# Swapping residues on a nanobody against taurine dioxygenase

The target is taurine dioxygenase from Balneolaceae, possibly just one domain of it: MEPNNPLIERQLIVDLLYGDENYMKEFAEASVDSFTEFQQHFKEALIKNDEIKLRNAGHKIKPVAQMMNLYHIVEMYEKSKDLIGTNNRDEIKQLIREMDTYCGKLLVELKEFI

The starting binder is a 123-residue nanobody: QVQLQESGGGLVQAGDSLRLSCAASGRGIALYSMGWFRQAPGKEREFVAASSIKTIYADSVKGRFTISRNNAKNTVYLQMNSLKPEDTAVYYCVAKSLFRGGFTPNPDDEYYWGQGTQVTVSS

The two are predicted to dock like this:
């Protein structure tokens, strides 16, 4: 993660929301909630080998992630489907850490939108 | 809460075209999947078309109907070409927040619904 390259393309979101402060606040609040939930469910699913929980989390987050051009979070989710239920415990732990780092940065950026 | 109002329905002949509009208020539609369901007399509501991350059509309307949207005008459209008597129905505009998951053809999903507009296609 590069500290000088934000994950969120702010102008993309501003353009979609017409620069409207109320829409931008609603977007930021809903996004914080959604990505916080995704981060938790992604981690729990991988720890518990819960494929249904993992797929439900991915299904829920992918529309908003794709709208925001957050391709890396989608890529990490897709990688997790290949790893869940395997004996690759170190790879699963590394993926969880990568996702936590990514979501941590993303949530800071979203909260600064408010 | 997003509120939806359809317009543009009417009585037409088979083979005609008709364009439905759905005006949204209360919220901007940029963060919503938008779509259309229809209900013929005595039948269940059925999926017609959706404008989400990608565009989805029911098989029965594919190639004849086109959904489009103008987020700046907060409006969704359904262009209906080559209309058939079996297209006769009340057409409902629907909205689902992108934060509530993907759009599904299930009418019992978490949709906001318009009041509906009647389309009648005579033979």
């Amino acid at each position: 993660m590069e500290p000088n390259n934000p994950l969120i393309e702010r102008q993309l979101i501003v353009d979609l929301l017409y620069g409207d402060e109320n829409y931008m606040k609603e977007f930021a609040e809903a996004s914080v909630d959604s990505f916080t939930e995704f981060q938790q469910h992604f981690k729990e699913a991988l720890i518990k080998n819960d494929e249904i929980k993992l797929r439900n989390a991915g299904h829920k987050i992918k529309p908003v992630a794709q709208m925001m051009n957050l391709y890396h979070i989608v890529e990490m989710y897709e990688k997790s489907k290949d790893l869940i239920g395997t004996n690759n415990r170190d790879e699963i732990k590394q993926l969880i850490r990568e996702m936590d780092t990514y979501c941590g940065k993303l949530l800071v950026e979203l909260k600064e939108f408010i | 809460q997003v509120q939806l109002q359809e317009s543009g329905g009417g009585l037409v002949q088979a083979g005609d075209s008709l364009r439905l509009s759905c005006a949204a208020s209360g919220r901007g539609i940029a963060l919503y999947s938008m779509g259309w369901f229809r209900q013929a007399p005595g039948k269940e509501r059925e999926f017609v078309a959706a404008s989400s991350i990608k565009t989805i059509y029911a098989d029965s309307v594919k190639g004849r109907f086109t959904i489009s949207r103008n987020n700046a005008k907060n409006t969704v459209y359904l262009q209906m070409n080559s209309l058939k008597p079996e297209d006769t129905a009340v057409y409902y505009c629907v909205a689902k927040s992108l934060f509530r998951g993907g759009f599904t053809p299930n009418p019992d999903d978490e949709y906001y619904w318009g009041q509906g507009t009647q389309v009648t296609v005579s033979s």

The site is mostly helical, with residues numbered sequentially along each chain. The nanobody's CDR1 faces the target's Leu17, Tyr23, Glu26 and Phe27, while its framework meets the target's Tyr18, in a loop. CDR2 and CDR3 lie against the target helix bearing Pro63, Val64 and Met67, and CDR3 also reaches the target's Ala30 and Ser31.

All structures and changes in binding here come from computer prediction, not from lab measurement. Each candidate makes its swaps in the current lead, initially the starting nanobody, and is compared with it.

## Gly102→Glu

Gly102, in CDR3, only grazes the target's His59 and Pro63. With glutamate there, the candidate outperforms in silico and becomes the current lead.

Glu102 rests against both residues, hydrogen-bonds to His59 through backbone and side chain, and forms a salt bridge with the target's Lys62. An acid plausibly suits this basic patch. The binder's Phe99 also gains contact with the target's Phe27.

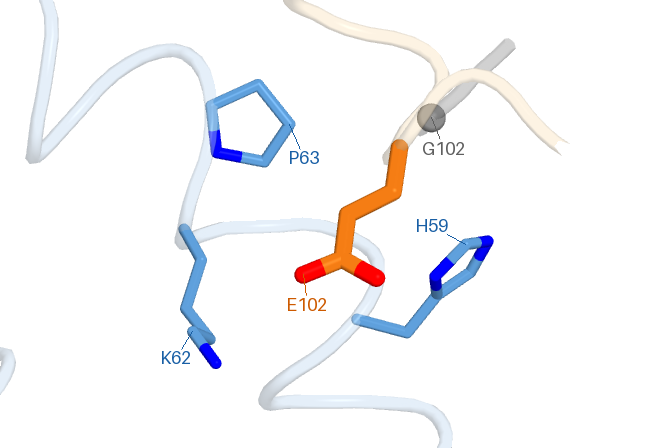
Gly102→Glu beside His59, Lys62 and Pro63, with the old side chain gray, the new one orange and target residues blue. Each close-up shows one of several predicted models, with close polar atoms joined by dashes; the text counts only contacts that most of the models share.

## Phe99→Tyr and Glu102→Leu

In CDR3, Phe99 nestles among the target's Phe27, Ala30, Ser31 and Val64, while Glu102 engages His59, Lys62 and Pro63. Swapping both is expected to reduce affinity sharply.

No reliable binding pose emerges. An added hydroxyl might crowd one spot, and leucine cannot make the acid's polar bonds at the other, but the effects cannot be separated.

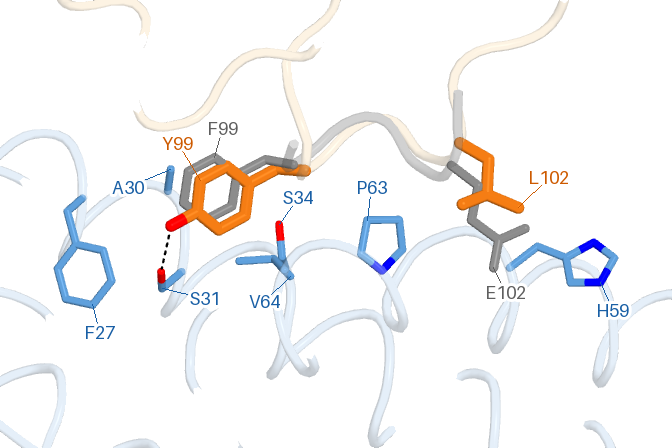
Phe99→Tyr and Glu102→Leu, with target residues including Phe27, His59 and Val64.

## Glu102→His

Histidine takes the place of the glutamate bonded to the target's His59 and Lys62. This candidate underperforms in silico.

His102 keeps only the contact with the target's Pro63, and the binder's Gly28 loses its backbone hydrogen bond to the target's Tyr23. Polarity alone seems a poor substitute for glutamate's reach and charge.

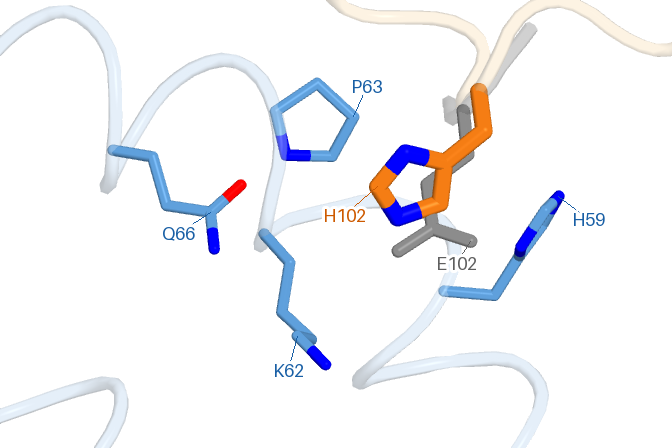
Glu102→His near the target's His59, Lys62, Pro63 and Gln66.

## Ala30→Ile

The binder's Ala30, in CDR1, brushes the target's Leu16 and Leu17. Isoleucine leaves predicted affinity about the same, so the current lead stays.

Ile30 reaches the target's Leu17, Tyr18 and Tyr23, but the binder loses Gly28's hydrogen bond and Glu102's salt bridge. The gains and losses may cancel.

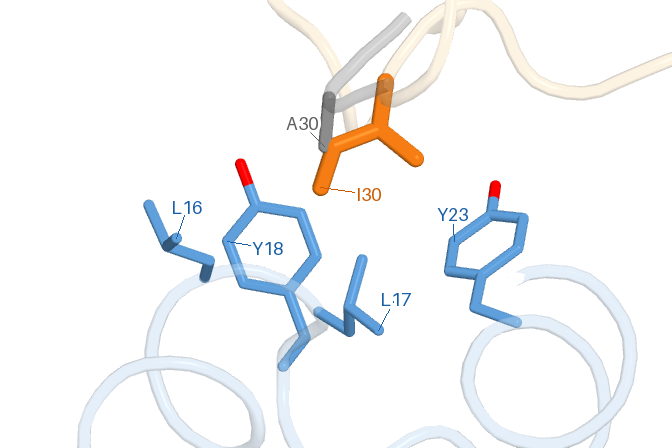
Ala30→Ile beside the target's Leu16, Leu17, Tyr18 and Tyr23.

## Gly101→Ser

Gly101, in CDR3, skims the target's His59, Lys60 and Pro63. The serine version underperforms by a wide margin in silico.

The model cannot place it on the target with confidence. Glycine's faint contacts don't explain this, though the loop may need a backbone shape that side chains disfavor.

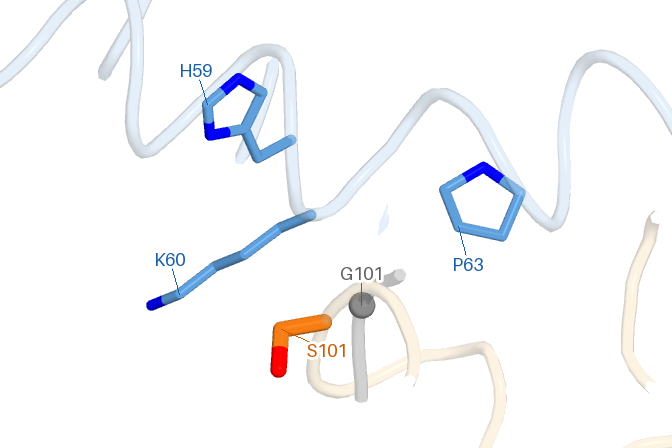
Gly101→Ser near the target's His59, Lys60 and Pro63.

## Leu31→Trp and Phe99→Tyr

The binder's Leu31, in CDR1, touches the target's Leu17, Phe27 and Met67, and Phe99 meets that same Phe27 from CDR3. Enlarging both is expected to reduce affinity greatly.

The predicted complex is unreliable. Crowding is possible, but although both paired candidates containing Tyr99 fare badly, neither isolates it.

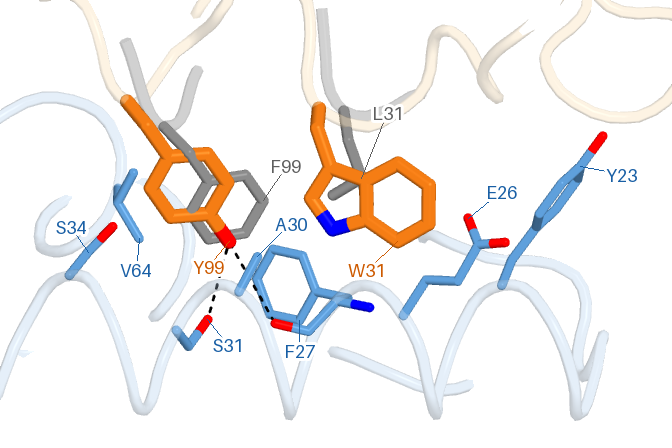
Leu31→Trp and Phe99→Tyr, with target residues including Tyr23, Phe27 and Val64.

## Leu31→Ala

Alanine trims back the leucine lying against the target's Leu17, Phe27 and Met67. In silico, the candidate underperforms heavily.

It finds no convincing pose. A methyl group is probably too small to cover this hydrophobic patch.

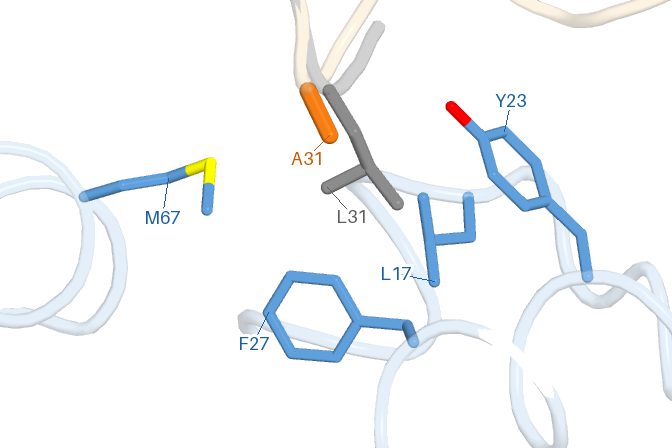
Leu31→Ala with the target's Leu17, Tyr23, Phe27 and Met67.

## Gly28→Pro and Ile53→Phe

Gly28, in CDR1, makes a backbone hydrogen bond to the target's Tyr23. Ile53, in CDR2, contacts the target's Pro63, Gln66 and Met67. Together the swaps are expected to enhance affinity, and both pass into the current lead.

Pro28 sits against the target's Tyr18 and Tyr23, and Phe53 against its Gln66 and Tyr71. The binder's Asn71 and Asn74 hydrogen-bond to Tyr18, while its Leu31 leaves the target's Met67. Proline may stiffen the loop while offering the tyrosines a nonpolar ring, but neither swap can be credited alone.

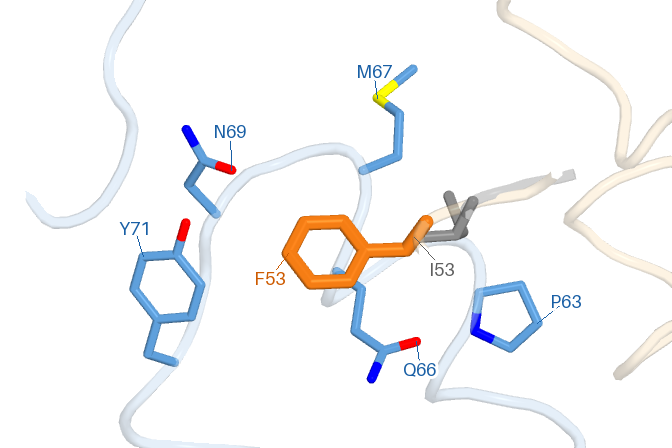
Ile53→Phe among target residues including Pro63, Gln66, Met67 and Tyr71.

## Leu98→Ile

Leu98, in CDR3, leans on the target's Pro63 and Met67. Its isomer outperforms in silico, giving a new current lead.

Ile98 adds the target's Val64, while the binder's Phe53 reaches the target's Val74 and Glu102 settles against its Lys62. Branching nearer the backbone may subtly reseat the loop.

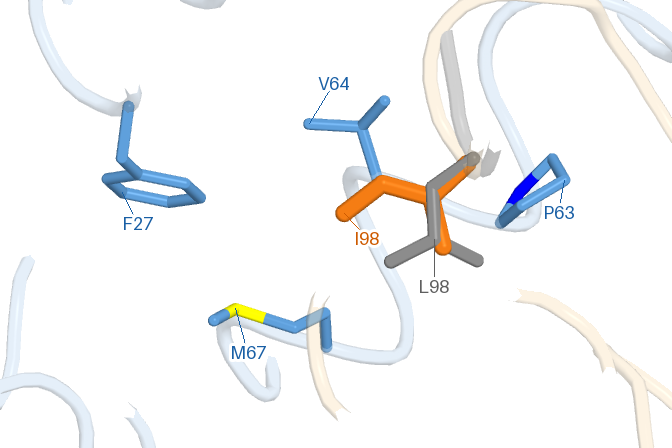
Leu98→Ile with the target's Phe27, Pro63, Val64 and Met67.

## Gly101→Asp

Aspartate replaces the glycine that passes lightly over the target's His59, Lys60 and Pro63. The swap is expected to reduce affinity.

Asp101 makes no salt bridge with Lys60, and the binder's Glu102 loses its side-chain hydrogen bond to His59 and its packing against the target's Lys62 and Pro63. As with serine, a side chain here may distort the loop.

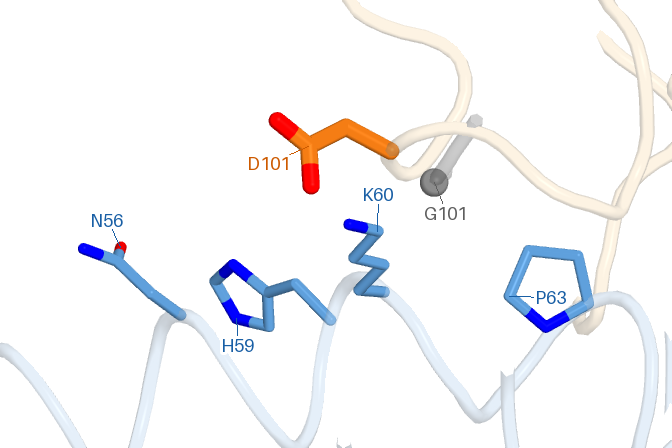
Gly101→Asp near the target's Asn56, His59, Lys60 and Pro63.

## Phe53→Tyr

Phe53 now lies along the target's Lys62, Gln66 and Val74. Adding a hydroxyl makes little difference in silico, and phenylalanine stays.

Tyr53 keeps Lys62 and Gln66 but loses Val74, and the binder's Glu102 drops its side-chain hydrogen bond to the target's His59. Neither lost contact appears essential.

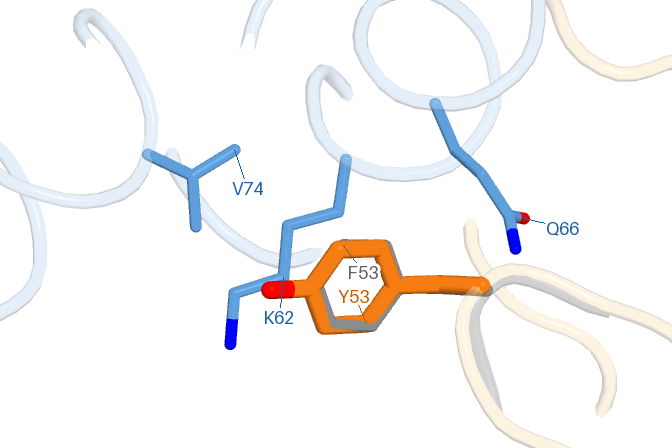
Phe53→Tyr beside the target's Lys62, Gln66 and Val74.

## Gly26→Lys

The binder's Gly26, in CDR1, hydrogen-bonds through its backbone to the target's Tyr23. With lysine, expected affinity is essentially unchanged, and the swap is not kept.

The backbone bond survives, and the side chain probably points into solvent.

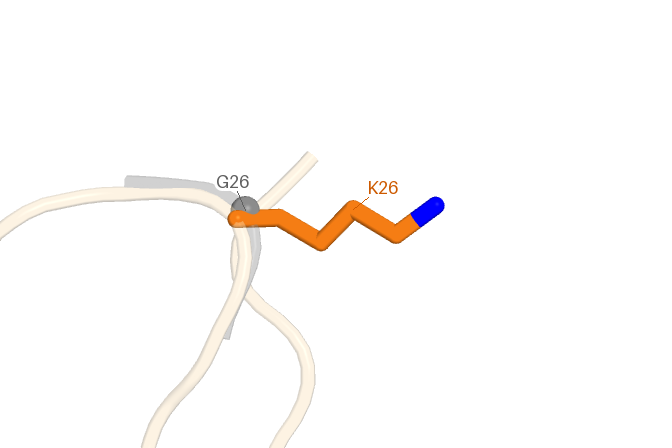
Gly26→Lys, with no target residue close enough to draw.

## Phe99→Thr

Threonine replaces the ring held among the target's Phe27, Ala30, Ser31 and Val64. A large reduction in affinity is expected.

Thr99 retains Ala30 and Val64 and makes a backbone hydrogen bond to the target's Ser34, but loses Phe27 and Ser31. That bond apparently cannot make up for a buried aromatic ring.

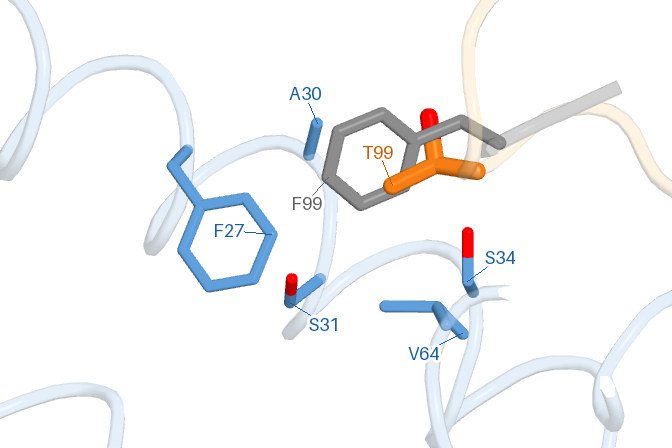
Phe99→Thr with the target's Phe27, Ala30, Ser31, Ser34 and Val64.

## Ile98→His

Ile98 touches the target's Pro63, Val64 and Met67. Histidine performs comparably in silico, so the current lead keeps isoleucine.

His98 loses Val64, while the binder's Phe53 and Phe99 both gain Met67. Those neighbors may compensate, and the Val64 contact alone probably does not explain isoleucine's earlier advantage.

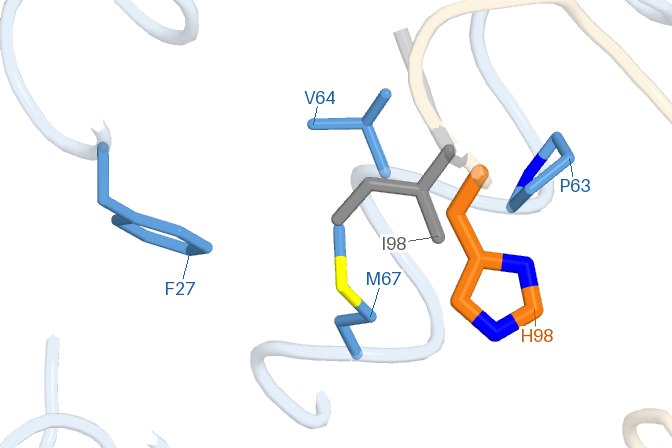
Ile98→His near the target's Phe27, Pro63, Val64 and Met67.

## Leu31→Arg

The binder's Leu31 now contacts the target's Leu17 and Phe27. Arginine here underperforms severely in silico.

No trustworthy pose is found. Burying a charge against these hydrophobic side chains would likely be costly.

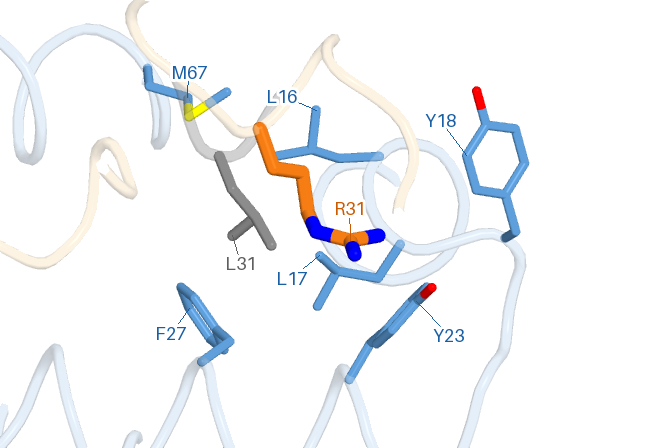
Leu31→Arg among target residues including Leu17, Tyr23 and Phe27.

## Phe53→Glu

An acid replaces the ring resting on the target's Lys62, Gln66 and Val74. Predicted affinity holds roughly steady, and the current lead is unchanged.

Glu53 touches only Gln66 and forms no salt bridge with Lys62. This tolerance hints that Pro28 mattered more in the earlier pair, though it was never tried alone.

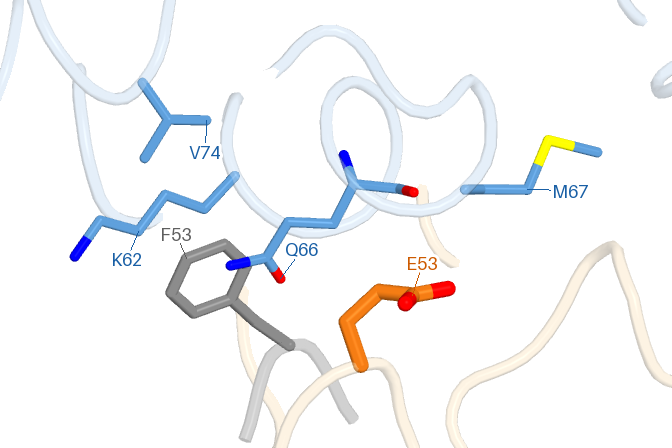
Phe53→Glu with the target's Lys62, Gln66, Met67 and Val74.

## Leu31→Phe

Phenylalanine stands in for the leucine against the target's Leu17 and Phe27. The swap is expected to enhance affinity, and this candidate takes over as the current lead.

Phe31 keeps both contacts and extends to the target's Tyr23 and Glu26, while the binder's Ile98 gains Phe27. A flat, nonpolar ring seems to fill this aromatic patch more fully than leucine, without alanine's gap or arginine's charge.

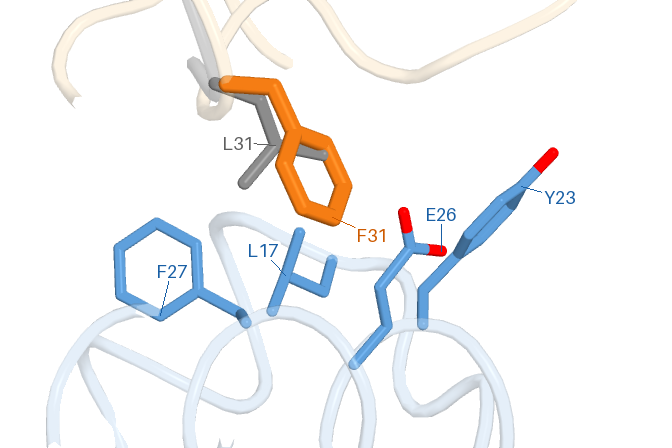
Leu31→Phe beside the target's Leu17, Tyr23, Glu26 and Phe27.

## Phe99→Pro

Proline replaces the phenylalanine tucked against the target's Phe27, Ala30, Ser31 and Val64. In silico, the result underperforms drastically.

The model gives no dependable pose. Like threonine, proline probably leaves the ring's space unfilled, and it may also bend CDR3.

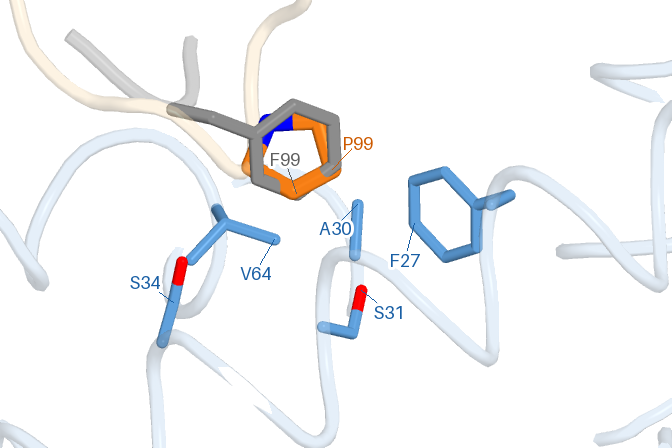
Phe99→Pro with the target's Phe27, Ala30, Ser31, Ser34 and Val64.

## Gly26→Met

Methionine replaces the glycine whose backbone bonds to the target's Tyr23. The candidate runs about level in silico, and glycine stays.

As with lysine, the bond persists and the side chain adds no contact, suggesting that the backbone does the work here.

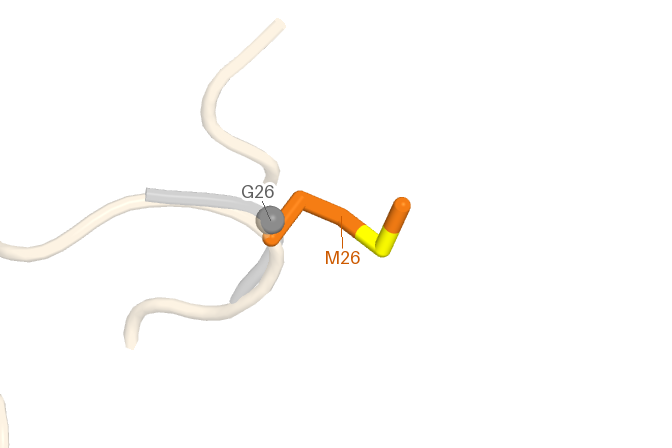
Gly26→Met, with no target residue near enough to show.

## What this target wants from a binder

The best design carries Gly28→Pro, Leu31→Phe, Ile53→Phe, Leu98→Ile and Gly102→Glu. It far outperforms the starting nanobody in silico, with a confidently predicted interface.

Its sequence is: QVQLQESGGGLVQAGDSLRLSCAASGRPIAFYSMGWFRQAPGKEREFVAASSFKTIYADSVKGRFTISRNNAKNTVYLQMNSLKPEDTAVYYCVAKSIFRGEFTPNPDDEYYWGQGTQVTVSS

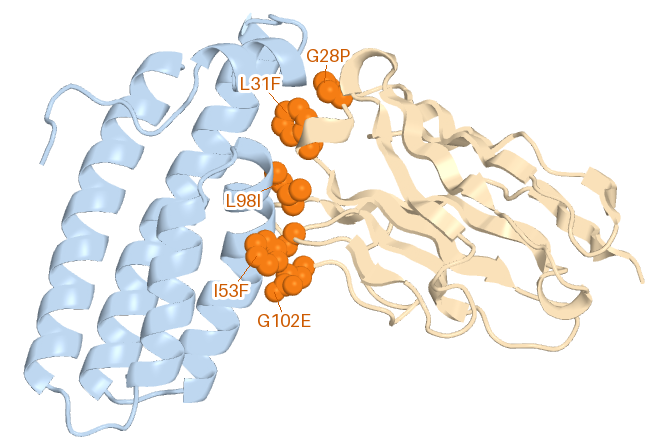
The final complex, with the target pale blue, the binder pale orange and the side chains that differ from the start as orange spheres.

The predictions favor phenylalanines at binder positions 31 and 99, both meeting the target's Phe27. The first also covers the target's Leu17 and Tyr23, and the second its Ala30, Ser31 and Val64. Isoleucine at binder position 98 extends this hydrophobic core over the target's Pro63 and Met67, although histidine does about as well.

Around the core, they favor glycine at binder position 101 and glutamate at 102. The final model keeps that glutamate's backbone bond to the target's His59 but not its earlier salt bridge, so charge may be only part of its value. The binder's Pro28 fits against the target's Tyr18 and Tyr23, with its benefit seen only alongside Phe53. Binder positions 26, 30 and 53 tolerate the alternatives tried.

The predictions argue against a tiny or positively charged residue at binder position 31, losing the aromatic ring at 99, adding a side chain at 101, and histidine at 102. Tyrosine at 99, tryptophan at 31 and leucine at 102 remain suspect, having appeared only in pairs that fared badly.